# Mutating a minibinder against a chagasin domain protein

The target was a proteinase inhibitor I42 chagasin domain-containing protein from Hyphomonadaceae.

Target sequence: MAGKSLMRAAALSVLLGLSLGGCAVDGLNTDPEVRGLSGSVSEQRLTEPRGGEEIVLSAGNTLRIELSANATTGYQWRLLPGMNDRILELMSQDYQSDLHPLGMTGVGGTAILVFRGVEEGETLIRLGYARPGAPPDVEREIAVSVIPR

Starting binder sequence: MKIIKEGDFIFFILKSKSYEEAQDLMDKQYLFIEDYVKNLPRPYELKREIFFKDENGIYYIIFIYKAV

All structures and outcomes here were predicted by computation, and none was verified by measurement.

## The binder's helix and third strand

Step 1 introduced Leu31Trp, and the result was no real shift in predicted binding. In the binder's helix, Leu31 had rested against target Pro132, whereas the larger tryptophan only grazed Pro132 and neighbouring Arg131. The extra bulk apparently found nothing to fill, and the starting design remained the running best.

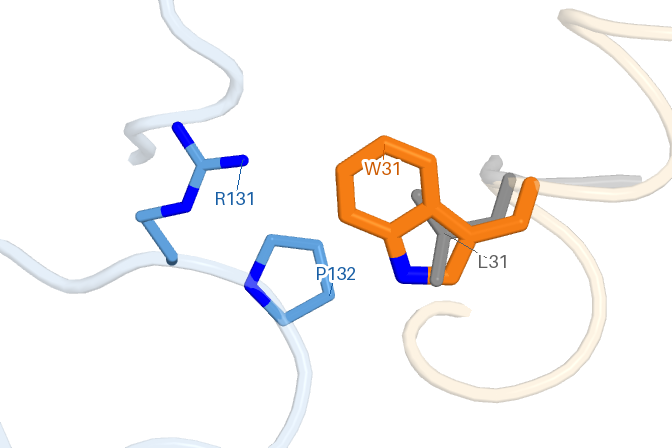
Leu31Trp near target Arg131 and Pro132, with the old binder overlaid on the new pose, the old side chain gray, the new one orange and target residues blue. In every panel, a dashed line is a polar contact in that particular model; a bond that most other predictions lack is treated as absent in the text.

In step 2, Gln23Val+Tyr60His was predicted to be neutral for binding. Valine could not make the hydrogen bond from helix residue Gln23 to the backbone of target Leu79, and position 60, on the fourth strand, had no lasting contact either way. The binder shifted on the target, and neither mutation was kept.

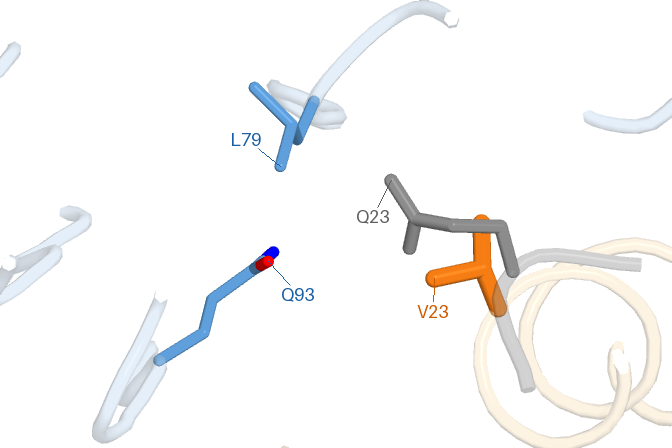
Gln23Val beside target Leu79 and Gln93.

For the binder carrying Leu46Arg+Glu49Leu in step 3, modelled association was disfavored relative to the running best. On the third strand, Leu46 had lightly touched target Ala71, Gln76 and Ser97. Glu49 had hydrogen-bonded to target Gln76, formed a salt bridge with Arg78 and paired with the backbone of Tyr95. The variant could not be placed reliably, so contacts could not show which mutation was responsible. Both were dropped.

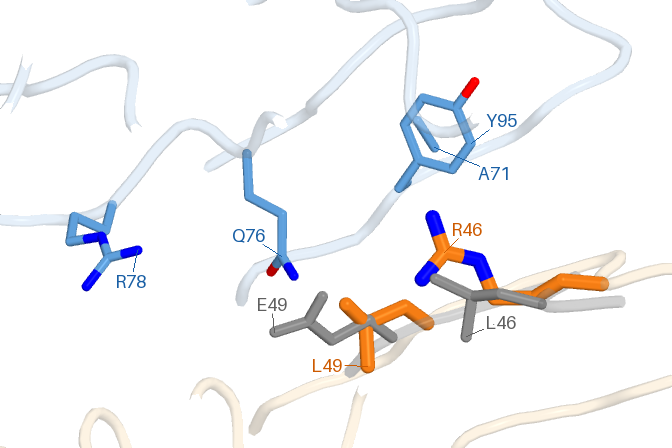
Leu46Arg+Glu49Leu with target Ala71, Gln76, Arg78 and Tyr95.

Met26Val+Glu49Ile, in step 4, was worth a look because it greatly improved predicted binding. Binder Ile49 gave up the glutamate's bonds to target Gln76 and Arg78, but kept the backbone pairing with Tyr95 and now packed against that residue. Helix position 26 only brushed the target before and after.

A β-branched hydrophobic residue suits a strand beside an aromatic ring, which may explain the gain. The leucine of step 3 lacked that branching and came with Leu46Arg, and no step tested position 49 alone. Both mutations were carried forward.

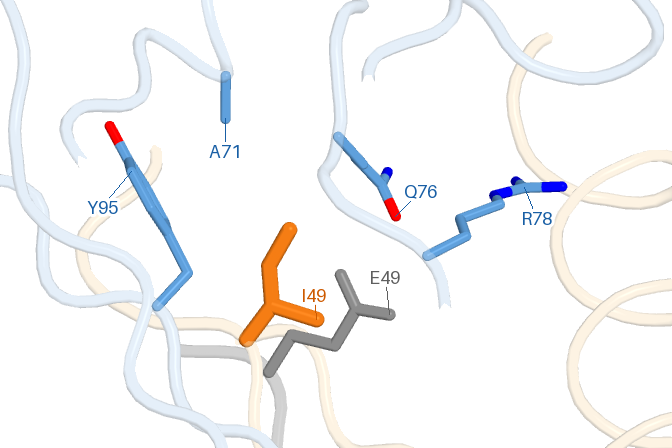
Glu49Ile among target Ala71, Gln76, Arg78 and Tyr95.

## Across the binder's sheet

Taken on its own in step 5, Phe52Leu appeared binding-neutral in the model. Third-strand Phe52 had only skimmed target Val14 and Met91, and leucine held no contact, so there was probably little to lose. Phenylalanine stayed.

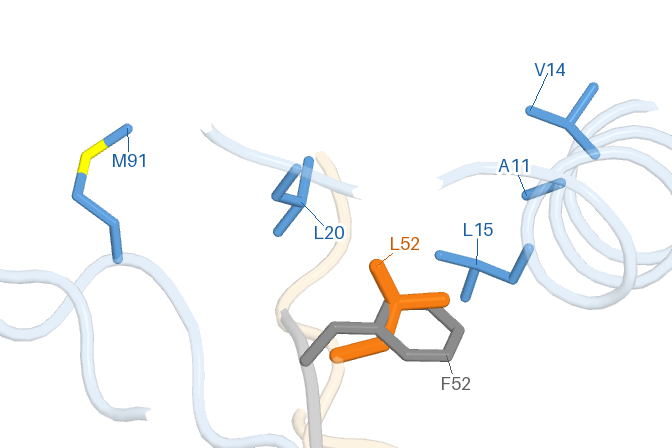
Phe52Leu with target Ala11, Val14, Leu15, Leu20 and Met91.

Given Phe63Tyr in step 6, the model expected improved binding. On the fourth strand, Phe63 had hardly reached target Gln76, while tyrosine packed against it and made a hydrogen bond. Binder Val26 also settled onto target Pro132. The added hydroxyl plausibly suited the glutamine amide, which had lost its partner at binder position 49. Tyr63 joined the running best.

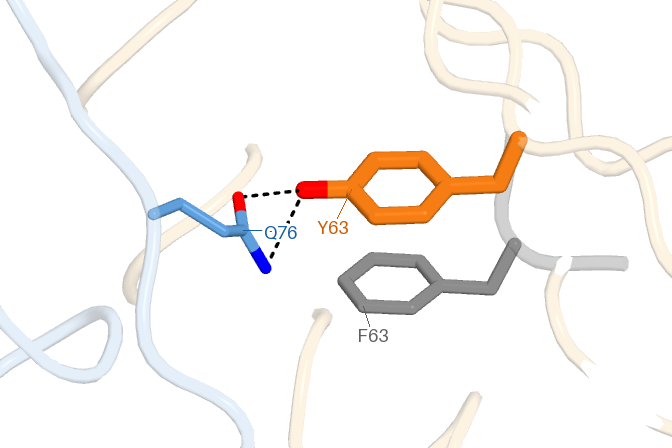
Phe63Tyr beside target Gln76.

Step 7 introduced Ile50Leu+Val68Gln, and predicted binding improved. Third-strand Ile50 had made glancing contact with target Gln93 and Asp94, whereas leucine packed against Asp94. Elsewhere, binder Gln23 gained a hydrogen bond to target Arg78, and the backbone of binder Leu46 lost one to target Ser97. Terminal position 68 had no stable contact in either form, so leucine's shape was the likelier cause, though it was not isolated. Both mutations were kept.

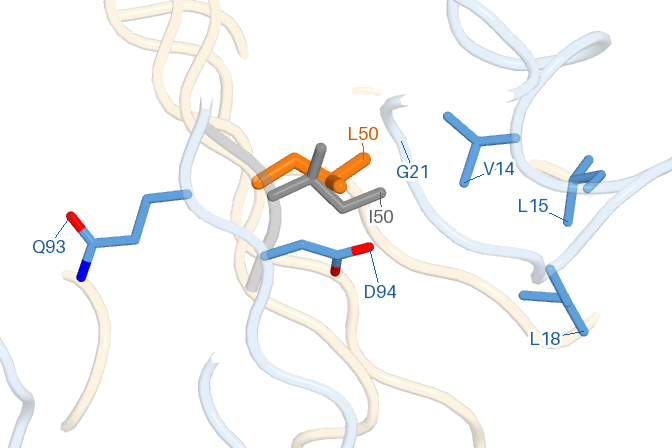
Ile50Leu with target Val14, Leu15, Leu18, Gln93 and Asp94.

Applied in step 8, Asp27Glu+Arg48Asp was predicted to be severely detrimental to binding. Helix residue Asp27 had formed a salt bridge with target Arg78 and a hydrogen bond to the backbone of Gly133. Third-strand Arg48 had formed a salt bridge with target Asp94 and lain against Leu18 and Gln96.

The variant had no trustworthy bound arrangement. An aspartate facing target Asp94 would probably turn attraction into repulsion, although the longer acid at binder position 27 could also have hurt. The pair was discarded.

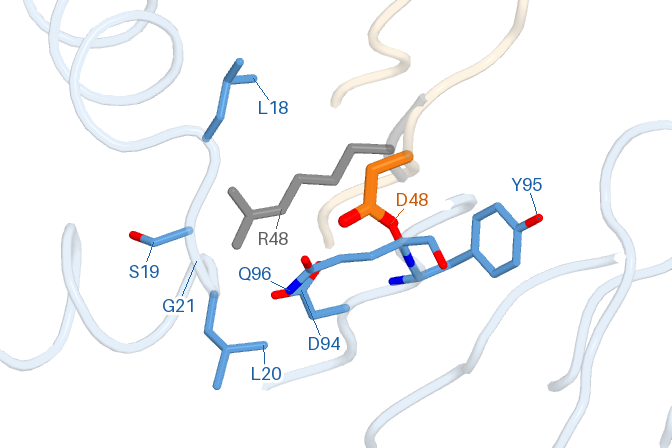
Arg48Asp, with the variant overlaid on the earlier design's pose, near target Leu18, Ser19, Asp94, Tyr95 and Gln96.

For the binder carrying Ser16Ala+Tyr59Trp in step 9, computed association was favored over the running best. Fourth-strand Tyr59 had made no persistent contact, but tryptophan lay against target Leu90 and Met91. Binder Tyr19 also gained packing and a hydrogen bond with target Gln93, while binder Glu34 lost its salt bridge to target Arg131. Second-strand position 16 stayed out of contact, so the larger ring reaching a hydrophobic patch was the more plausible explanation, though untested alone. Both mutations went forward.

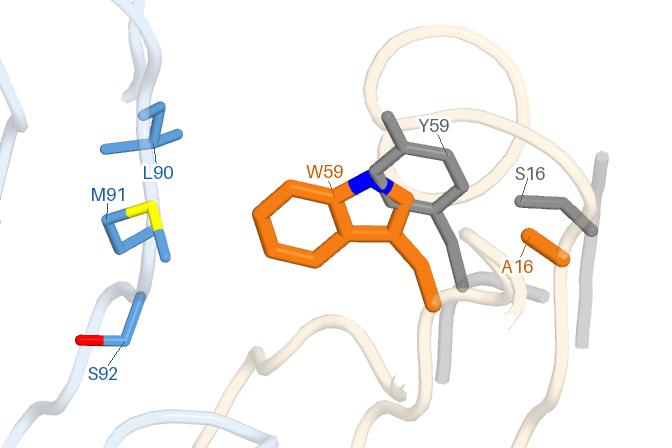
Ser16Ala+Tyr59Trp with target Leu90, Met91 and Ser92.

## The helix face and charged side chains

Tyr30Ser+Glu55Gln, in step 10, was worth a look because it hardly moved predicted binding. Helix residue Tyr30 had contacted target Gly74 and Pro132, and serine retained only Pro132. Binder loop position 55 had no regular partner either way. Binder Tyr63 lost its hydrogen bond to target Gln76, suggesting that this bond was not the whole explanation for step 6. The running best was unchanged.

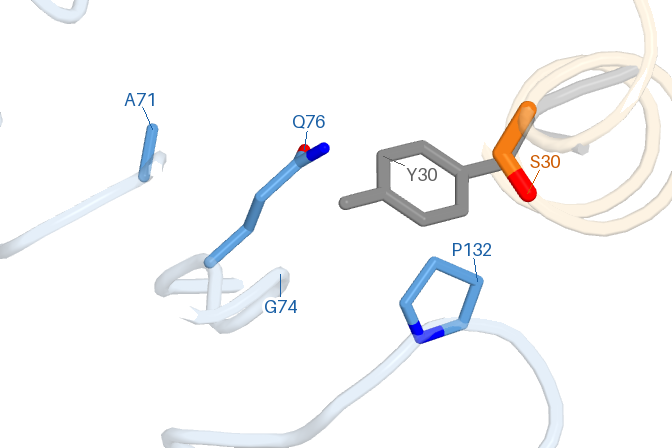
Tyr30Ser near target Ala71, Gly74, Gln76 and Pro132.

Taken as a pair in step 11, Phe52Ala+Lys53Ile appeared neutral for modelled binding. On the third strand, Ala52 lost faint contacts with target Met91 and Ser92, and Ile53 traded a salt bridge with target Glu89 for a light touch on Met91. Binder Trp59 also stopped packing against Met91. These contacts seemed dispensable, but the pair was not adopted.

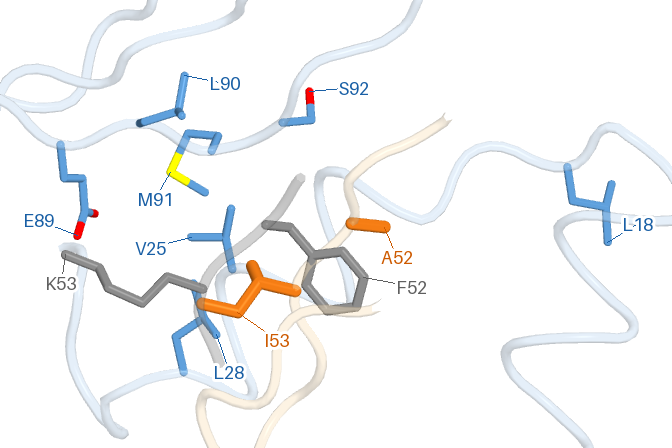
Phe52Ala+Lys53Ile with target residues including Glu89, Leu90, Met91 and Ser92.

Given Glu45Thr in step 12, the model expected essentially unaltered binding. Third-strand Glu45 had sat near the similarly negative target Asp98, and threonine made no sustained contact. Any repulsion was presumably weak, and Glu45 stayed.

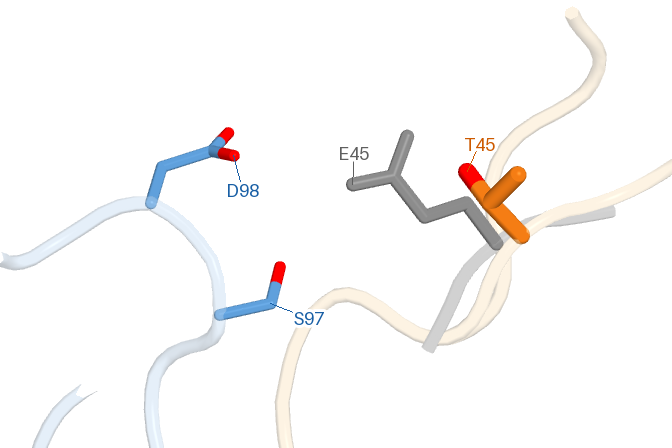
Glu45Thr near target Ser97 and Asp98.

Step 13 introduced Glu6Tyr+Tyr30Ile, with no appreciable shift in predicted binding. First-strand Glu6 had formed a salt bridge with target Arg8 and leaned on Leu12, and tyrosine did neither. Binder Ile30, like serine earlier, kept target Pro132 but lost Gly74, suggesting that an aromatic ring was unnecessary there. Neither mutation was retained.

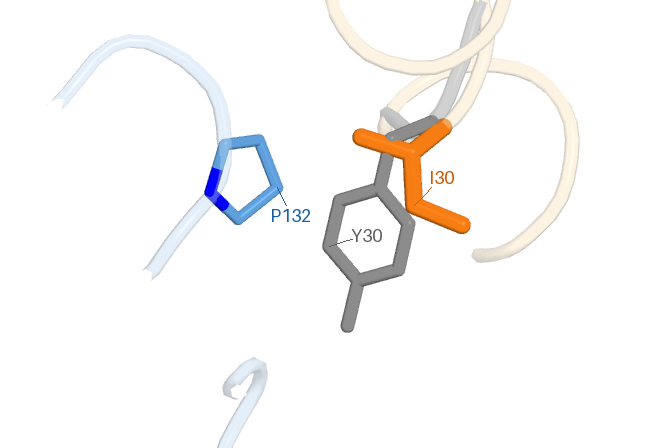
Tyr30Ile beside target Pro132, with the old binder overlaid on the new pose.

Applied in step 14, Lys53Arg was predicted to be neutral for binding. Arginine preserved the positive charge and the third strand's salt bridge to target Glu89. Binder Trp59 again came away from target Met91 without evident cost. Lysine remained.

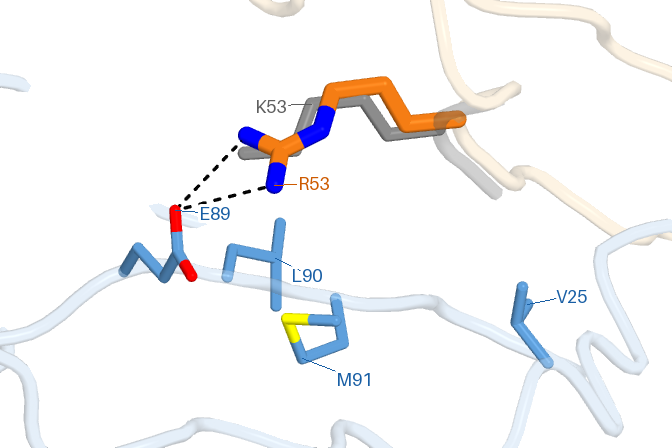
Lys53Arg with target Val25, Glu89, Leu90 and Met91.

For the binder carrying Gln23Arg in step 15, predicted association was on par with the running best. This helix position exchanged its hydrogen bond to the backbone of target Leu79 for bonds to Gln76, Gln93 and the backbone of Trp77. It also brought positive charge close to target Arg78, and binder Asp27 lost its hold on target Gly133. Gains and losses may have cancelled, and Gln23 was kept.

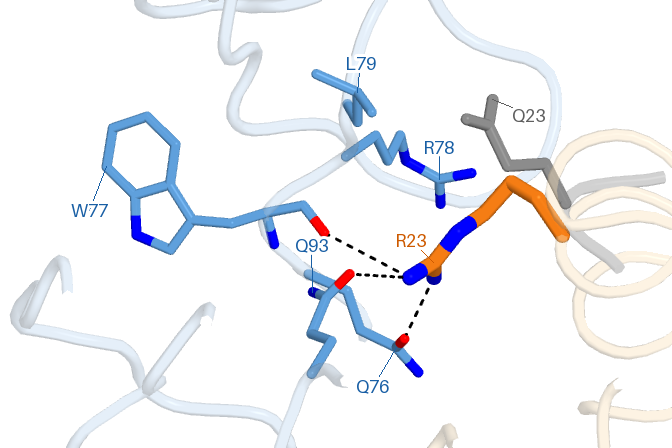
Gln23Arg among target Gln76, Trp77, Arg78, Leu79 and Gln93.

Glu6Ala, in step 16, was worth a look because it left computed binding about where it was. Alanine removed this first-strand position's contacts with target Arg8 and Leu12, which, as in step 13, seemed to contribute little. The mutation was not taken up.

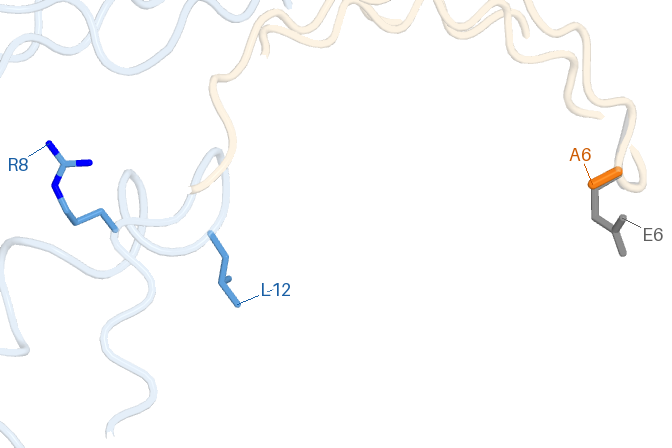
Glu6Ala near target Arg8 and Leu12.

## The whole interface

The overall best design came from step 9 and carried Ser16Ala+Met26Val+Glu49Ile+Ile50Leu+Tyr59Trp+Phe63Tyr+Val68Gln. Its predicted binding was far better than that of the starting design, and its interface was modelled with confidence.

Final binder sequence: MKIIKEGDFIFFILKAKSYEEAQDLVDKQYLFIEDYVKNLPRPYELKRILFFKDENGIWYIIYIYKAQ

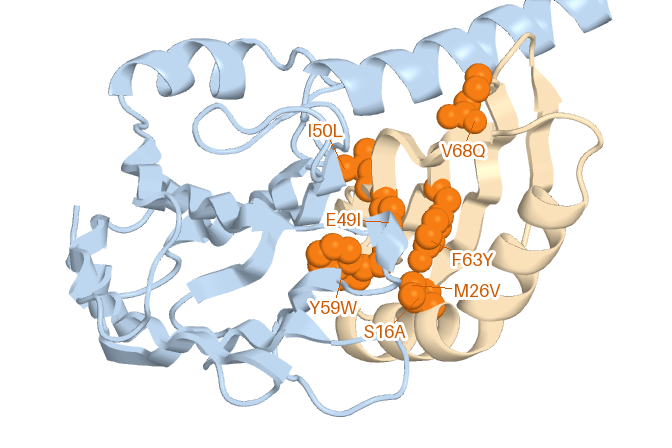
The whole final complex, with the target pale blue, the binder pale orange and side chains that differ from the start as orange spheres.

The predictions favored a binder whose third strand paired, through the backbone at positions 47, 49 and 51, with target Ser97, Tyr95 and Gln93. Around that pairing they favored β-branched, hydrophobic Ile49 against target Tyr95, Leu50 against Asp94, a large aromatic at 59 against Leu90 and Met91, and tyrosine at 63 beside Gln76. Of these, only Tyr63 was tested alone. On the helix, the best design kept Tyr19 against target Leu79, Leu90 and Gln93.

The predictions also favored keeping complementary charges, with binder Asp27 opposite target Arg78 and binder Arg48 opposite target Asp94. The combinations to avoid were Asp27Glu+Arg48Asp and, less severely, Leu46Arg+Glu49Leu. Binder positions 6, 23, 30, 31, 45, 52 and 53 tolerated the substitutions tried, but offered no predicted gain in binding.